Researcher: Which surface of the target, an Apea-like HEPN domain-containing protein from Gammaproteobacteria, does this 90-residue minibinder cover? These are the starting sequences.

Target: MNIFEELEVIYSEIDNHYAQKELEARNNFDSNQERGFARKRELNDHAYYLFMFTRFEDHIREESSKLIKQCQDNITDWNQRRPWDILPNDKSSDKLFFLNRVALLVDKGSHHYQSIKGYYDLRNTIGHGGTFTTPIFIPTVVNDFNRYSIMLLA

Binder: LTEAEIVKSLGNSDEDLEIKYEYRLEEMFELLEEKKEQLKLFKQLAKESGGDDKKKYKALAKLQKKTIKAFKKNIKKVEKKLEKVKKRLQ

This is the structural model for those sequences.
């Protein structure tokens, strides 16, 4: 079981728990508790999306850094190597931004790049205190991040 | 070697571009069918749900419709690129 699937199991256990509590509050006509549990489910969506995105970002940092290092070490022609030589080859460097790392691994004109950019924009919206503008369906996120982790390799 | 690995190894000749675009289109059609199935799922979940869950699944369905529309436009762009390559190979 990969990390996205592990996180989904935990996410689902928590979501099912609060879904049951929300239903109980609704059946008891307790609208304050119902809204409270609905809010907890929403925050759980955001928290696990951020966990999953962080692990996806680590994959992208690792694979882009591998690619940069491979090109720096193995391209003998300086004219072909020089654009690689100016890039950082360590995954922890912030001198190469996330979307630029993605663009090294997949064609920037591709649907896959645009989908990953959408997930990045969503992460930024949540991280800046954005609320309720975009619903999140965690099973789709897991499926997409699994697919992209297989496709985007050095 | 898988098809993906073979396609990754291709260069930029018109013969290689034809193979690359055909493979990309095959992938895109499979993804389009997935997105359509997700739309059906969101519509069904909205029917089965009440309250805030119904609102969530309706919003997901609306977003998925926009995603499908944009994805179809991208398929058309790739189809046009493939057509141009095929004409150059004639």
């Amino acid at each position: 079981m990969n990390i996205f699937e592990e996180l989904e199991v935990i996410y689902s256990e928590i979501d099912n728990h609060y879904a049951q509590k929300e239903l109980e509050a609704r059946n008891n006509f307790d609208s304050n508790q119902e809204r409270g549990f609905a809010r907890k489910r929403e925050l759980n969506d955001h928290a696990y999306y951020l966990f999953m995105f962080t692990r996806f970002e680590d994959h992208i940092r690792e694979e882009s850094s591998k690619l940069i290092k491979q090109c720096q070490d193995n391209i003998t022609d300086w004219n072909q190597r020089r654009p690689w030589d100016i890039l950082p080859n360590d995954k922890s460097s912030d001198k190469l931004f996330f979307l630029n790392r993605v663009a090294l691994l997949v064609d920037k004109g591709s649907h896959h790049y645009q989908s990953i950019k959408g997930y990045y924009d969503l992460r930024n919206t949540i991280g800046h205190g954005g609320t309720f503008t975009t619903p999140i369906f965690i099973p789709t996120v897991v499926n997409d991040f699994n697919r992209y982790s297989i496709m985007l390799l050095a | 070697l898988t098809e993906a690995e073979i396609v990754k190894s291709l260069g930029n000749s018109d013969e290689d571009l034809e193979i690359k675009y055909e493979y990309r289109l095959e992938e895109m059609f499979e993804l389009l069918e997935e997105k359509k199935e997700q739309l059906k799922l969101f519509k069904q979940l909205a029917k089965e749900s009440g309250g805030d869950d119904k609102k969530k699944y309706k919003a997901l369905a609306k977003l998925q419709k926009k995603t499908i529309k944009a994805f179809k436009k991208n398929i058309k762009k790739v189809e046009k690129k493939l057509e141009k390559v095929k004409k150059r190979l004639q």

Modeller: Its second and third helices cover the target's P135–F137 loop, nearby charges at E22, R41 and D45, and a stretch taking in R147, H111 and D107. All structures here are computed, and each change in binding is a prediction of interface quality, not a measurement. Each variant is compared with the parent, the best design up to that point.

Researcher: On the binder's third helix, K56 forms a salt bridge with the target's D45 and hydrogen-bonds to the I136 backbone, while L60 rests on P135 and F137. What do K56M and L60N do?

Modeller: The pair is computed to be strongly unfavorable, and no reliable pose emerges. Losing the charge pair or putting a polar amide against nonpolar rings could each be responsible.

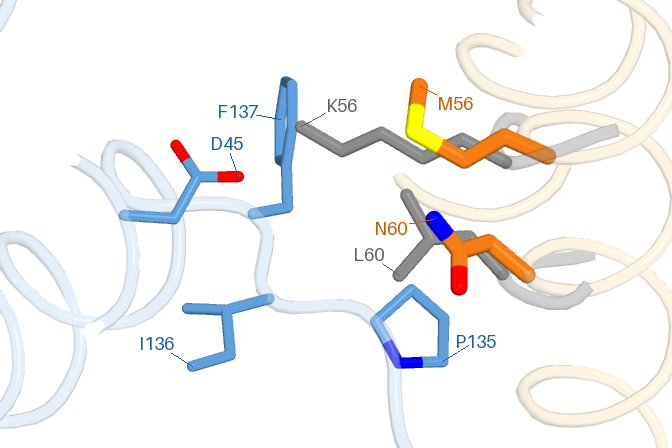
K56M and L60N near target D45, P135 and F137, with old side chains gray, new ones orange and target residues blue. The close-ups each come from a single predicted structure, whose polar contacts are dashed; the text follows the consensus of the predictions, so the two can differ.

Researcher: The binder's E34, on the second helix, pairs with the target's R147. What about E34Q?

Modeller: That is a far poorer predicted binder, with no dependable placement. Glutamine keeps the shape but drops the charge, so the salt bridge probably matters.

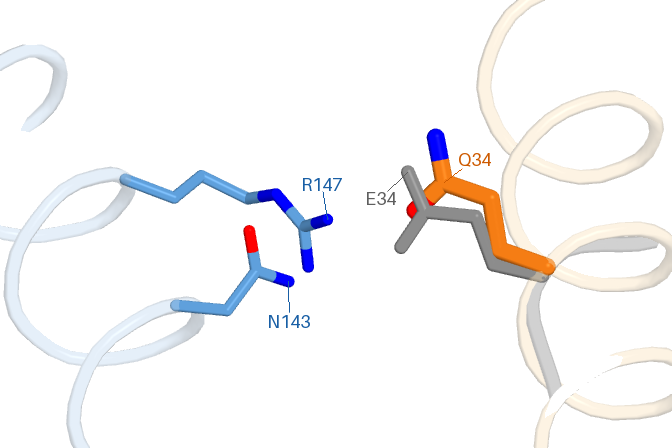
E34Q near target N143 and R147.

Researcher: The binder's D53, on the third helix, pairs with the target's R41 but sits near its negative E22. How does D53S fare?

Modeller: It is computed to be highly favorable and becomes the parent. S53 hydrogen-bonds to E22, and the binder's Y57 now hydrogen-bonds to R41. The binder's D52 also no longer crowds E22. Relief of repulsion apparently outweighs the lost salt bridge and K56's lost backbone bond.

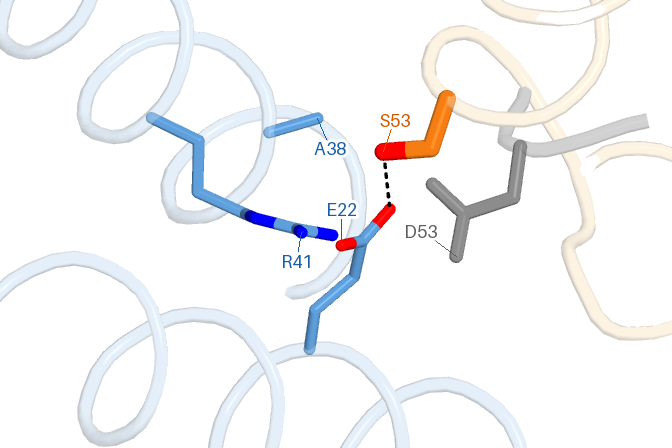
D53S near target E22, A38 and R41.

Researcher: The binder's E27, on the second helix, hydrogen-bonds to the target's H112, and L60 still covers P135 and F137. What follows from E27F with L60V?

Modeller: Predicted binding falls sharply, leaving the pose uncertain, and the parent stays. Phenylalanine cannot make that hydrogen bond and valine has less reach than leucine, but their effects cannot be separated.

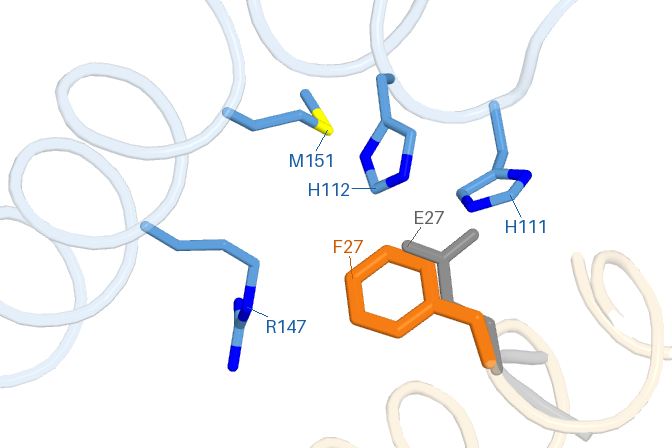
E27F near target H111, H112 and R147.

Researcher: Take E27K, E34N, G51D and L60K. The binder's E27 bonds to H112, its E34 engages N143 and R147 beside the negative D144, and L60 covers the target loop. G51, in a binder loop, grazes the target's own E34.

Modeller: This variant is a much poorer predicted binder, and it docks differently. K27 lies against the target's M1, N34 bonds to S12, K60 touches F137, and D51 has no stable partner. Disrupting several contacts at once plausibly undoes the original arrangement.

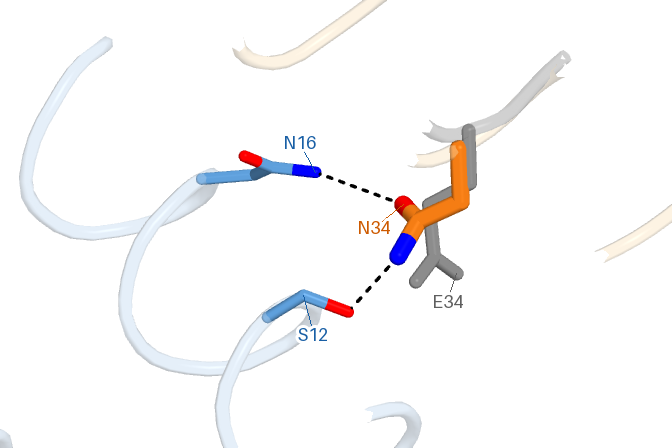
E34N near target S12 and N16, with the parent overlaid on the variant's pose.

Researcher: On the binder's first helix, E5 has no steady contact and K8 only brushes the target's L153. What about E5Q and K8R?

Modeller: Together they are computed to be favorable, and both are carried forward. R8 lies against the target's L67 and L105 and hydrogen-bonds to the backbones of L105, L153 and A154. Q5 bonds to the A154 backbone, and the binder's T2 and A4 settle against M151, although L31 leaves R147. The first helix seems to fasten onto the target's C-terminal end.

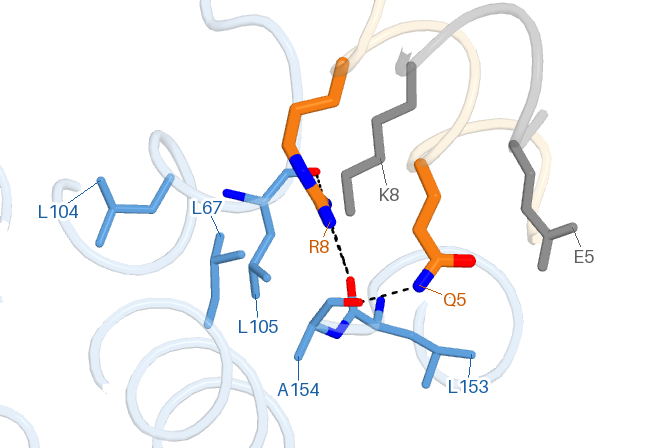
K8R and E5Q near target L67, L105, L153 and A154, with the parent overlaid on the variant's pose.

Researcher: What if R8A removes that arginine, with its leucine packing and backbone bonds?

Modeller: The result is a poorer predicted binder. A8 holds no steady contact, and the binder's T2 and A4 lose their hold too. This single replacement suggests that arginine, whose forked tip can donate several hydrogen bonds, anchors the helix. R8 stays.

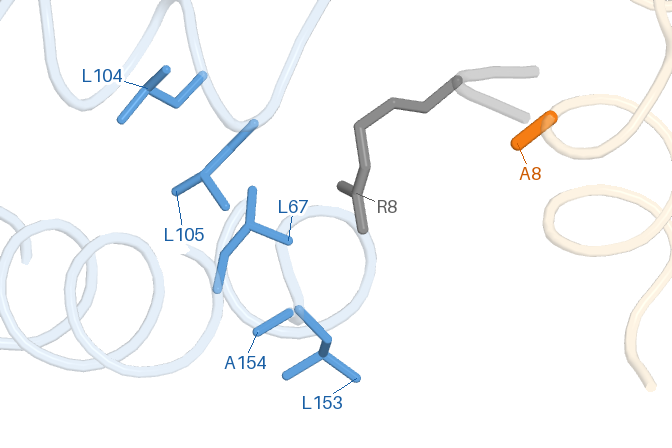
R8A near target L67, L105, L153 and A154.

Researcher: Consider R24Q, S49A, S53R and Y57F. On the second helix, R24 pairs with the target's D107 and touches S110, while S49, in a loop, skims R26. S53 bonds to E22 and R41, and Y57 bonds to R41 and touches F137.

Modeller: The set is computed to be unfavorable. Q24 hardly reaches D107, A49 has no steady partner, and F57 keeps only F137. R53 presses against the target's R41, so repulsion is a plausible contributor, though it is not tested alone.

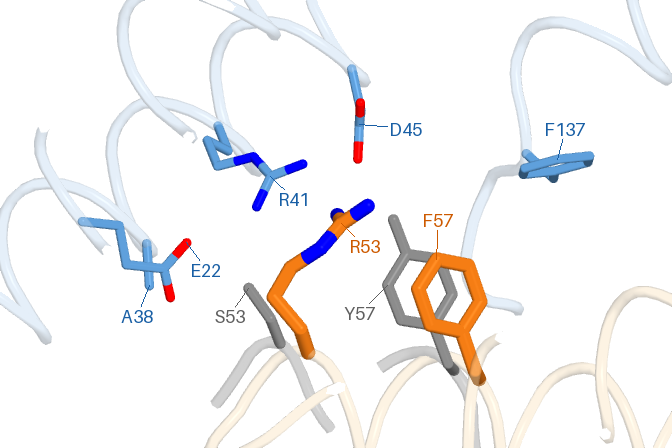
S53R and Y57F near target E22, R41 and F137.

Researcher: And R24Y, E34T, S53E and L60M? The old residues contact the target's D107 and S110, N143 and R147, E22 and R41, and P135 and F137, respectively.

Modeller: They make a far poorer predicted binder with no trustworthy pose. Removing the charge that faces R147 and restoring an acid beside E22 both fit the earlier patterns, but neither can be singled out.

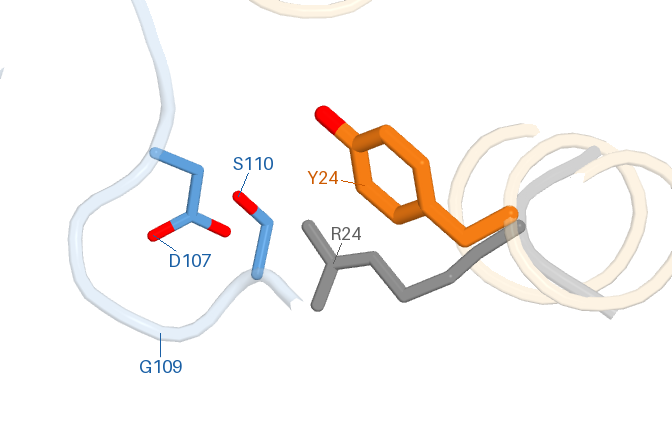
R24Y near target D107, G109 and S110.

Researcher: What about R24W, E37A, D52P and Y57M? R24 holds the target's D107 and S110, and E37, on the same helix, has no steady contact. D52 grazes R35 and A38, and Y57 touches R41 and F137.

Modeller: This is a better predicted binder and takes over as parent. W24 lies across the target's D107, G109 and S110, P52 rests on its E34 and A38, and the binder's E27 gains contact with H111. A37 and M57 have no steady partners. The broad indole and compact proline may fit their surfaces well, but credit belongs to the group.

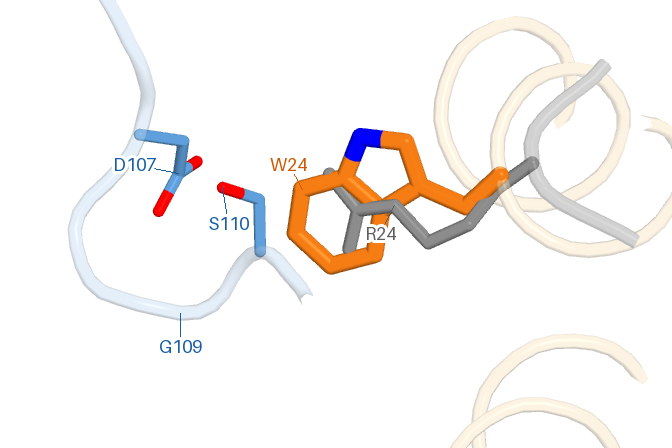
R24W near target D107, G109 and S110.

Researcher: The binder's Q5 bonds to the target's A154 backbone, and S53 to E22 and R41. How do Q5I and S53T turn out?

Modeller: They are computed to be unfavorable. T53 keeps serine's hydrogen bonds, whereas I5 loses its contact, R8 slips off L67 and L105, and T2 loses its bond to M151. That points toward position 5, without proving it.

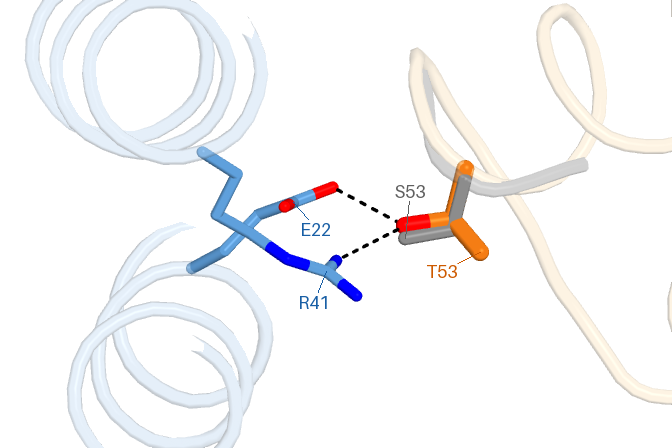
S53T near target E22 and R41.

Researcher: Take E27Q, L41A, S53N and L60F. E27 contacts the target's H111 and H112, and L41, on the second helix, touches F137. S53 links E22 and R41, and L60 covers P135 and F137.

Modeller: The combination gives a poorer predicted binder. Q27 keeps the H112 bond, and F60 spreads over P135, I136 and F137. However, A41 loses F137, N53 loses E22, and the first helix loosens. These losses may outweigh the gains, which include a bond from the binder's Q38 to T140.

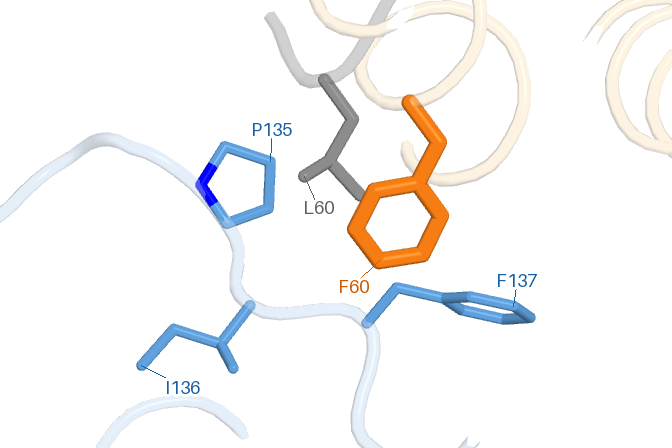
L60F near target P135, I136 and F137.

Researcher: What of Q5W, R8Y, L45F and P52K? Q5 and R8 grip the target's C-terminal end, L45 on the second helix touches F137, and P52 rests on the target's E34 and A38.

Modeller: These are computed to be very unfavorable, and the pose shifts. W5 and Y8 lie against L153 and M151 without the former backbone bonds, F45 loses F137, and K52 just grazes R35. Aromatic bulk seems a poor substitute for that hydrogen-bond network, though the other replacements may contribute.

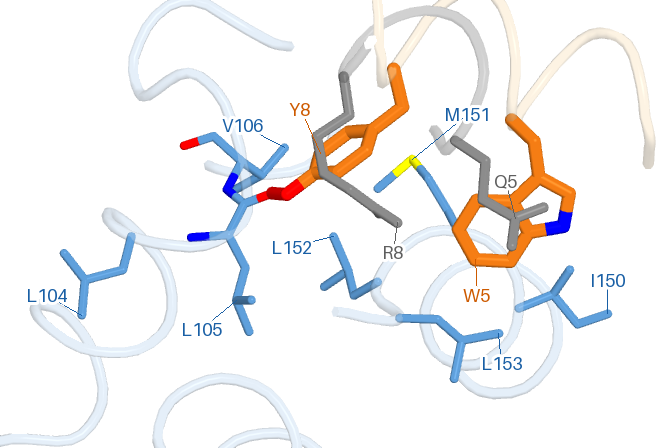
R8Y and Q5W near target L105, M151 and L153, with the parent overlaid on the variant's pose.

Researcher: With the binder's Q5 bonded to A154 and K56 paired with D45, what do Q5E and K56L do?

Modeller: A much poorer predicted binder results, without a settled pose. An earlier design tolerates glutamate at position 5, which casts more suspicion on losing the lysine's salt bridge.

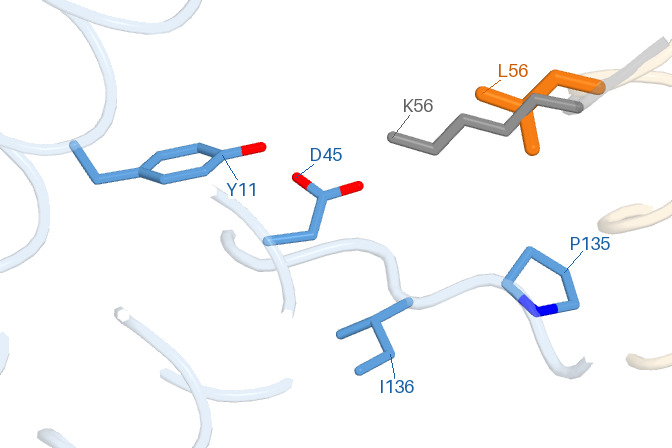
K56L near target Y11, D45 and I136.

Researcher: Consider Q5L, A59V, L60Q and F71L. Q5 bonds to the target's A154. Along the third helix, A59 touches P135, L60 touches P135 and F137, and F71 lies against H111.

Modeller: The computed effect is strongly unfavorable. V59 and Q60 keep P135, but Q60 gives up F137, L5 and L71 have no steady contacts, and R8 loses its packing. Weakening several patches together probably explains the drop.

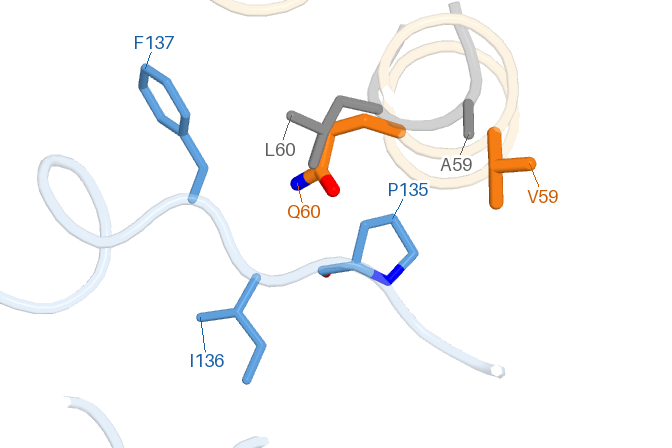
L60Q and A59V near target P135, I136 and F137.

Researcher: The binder's L31, on the second helix, leans on the target's R147 in this parent. What about L31Q?

Modeller: Predicted binding is essentially unchanged, so the parent stays. Q31 also leans on R147, and the binder's E3 gains a bond to H112. This contact apparently does not require a hydrophobic side chain.

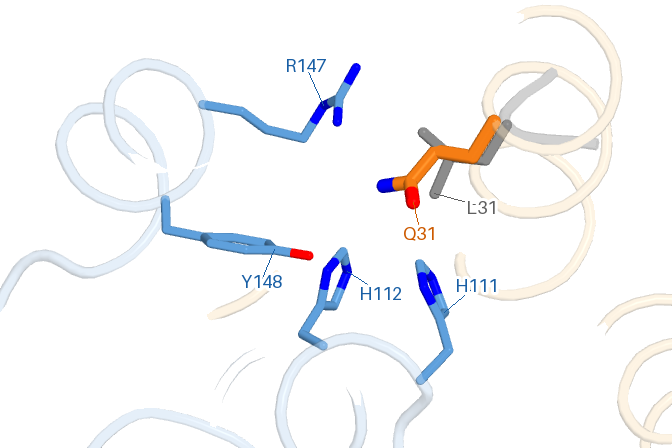
L31Q near target H111, H112 and R147.

Researcher: And E3P, F42S, P52D and S53T? E3, on the first helix, brushes the target's H112, and F42, on the second, touches F137. P52 rests on the target's E34 and A38, and S53 bonds to E22 and R41.

Modeller: They are computed to be heavily unfavorable, with no credible pose. Stripping an aromatic partner from F137 and returning an acid to the neighborhood of E22 are plausible causes, but neither is isolated.

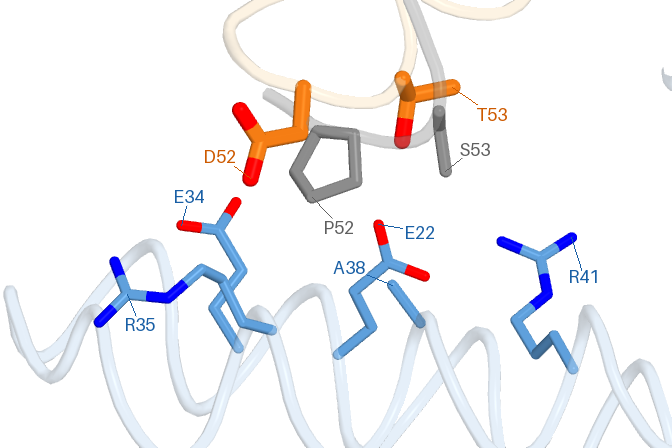
P52D and S53T near target E22, E34, A38 and R41.

Researcher: Which design is best overall?

Modeller: The one carrying E5Q, K8R, R24W, E37A, D52P, D53S and Y57M. It is a far better predicted binder than the start, with a confidently modelled interface.

Final binder: LTEAQIVRSLGNSDEDLEIKYEYWLEEMFELLEEKKAQLKLFKQLAKESGGPSKKKMKALAKLQKKTIKAFKKNIKKVEKKLEKVKKRLQ

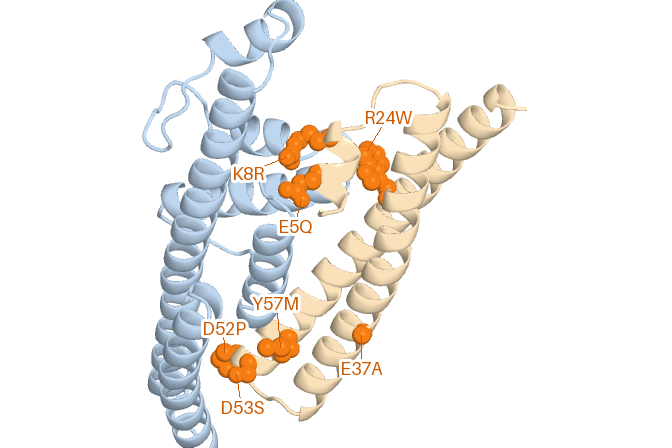
The final complex, with the target pale blue, the binder pale orange and side chains that differ from the start as orange spheres.

Researcher: What does this target want from a binder?

Modeller: Single replacements give the clearest evidence. The predictions favor an acid at binder position 34 facing the target's R147, a small neutral hydroxyl at 53 between E22 and R41, and arginine at 8 to reach the backbone around the C-terminal end.

Grouped replacements give softer support for glutamine at 5, tryptophan at 24, proline at 52 and lysine at 56 opposite D45. They also favor keeping the binder's nonpolar L41, F42, L45 and L60 around F137, with E27 and F71 against the histidine patch. Position 31 accepts leucine or glutamine.

The predictions argue against neutralizing position 34 or 56, placing a charge at 53, trading away the first helix's hydrogen bonds, or putting small or polar side chains against F137.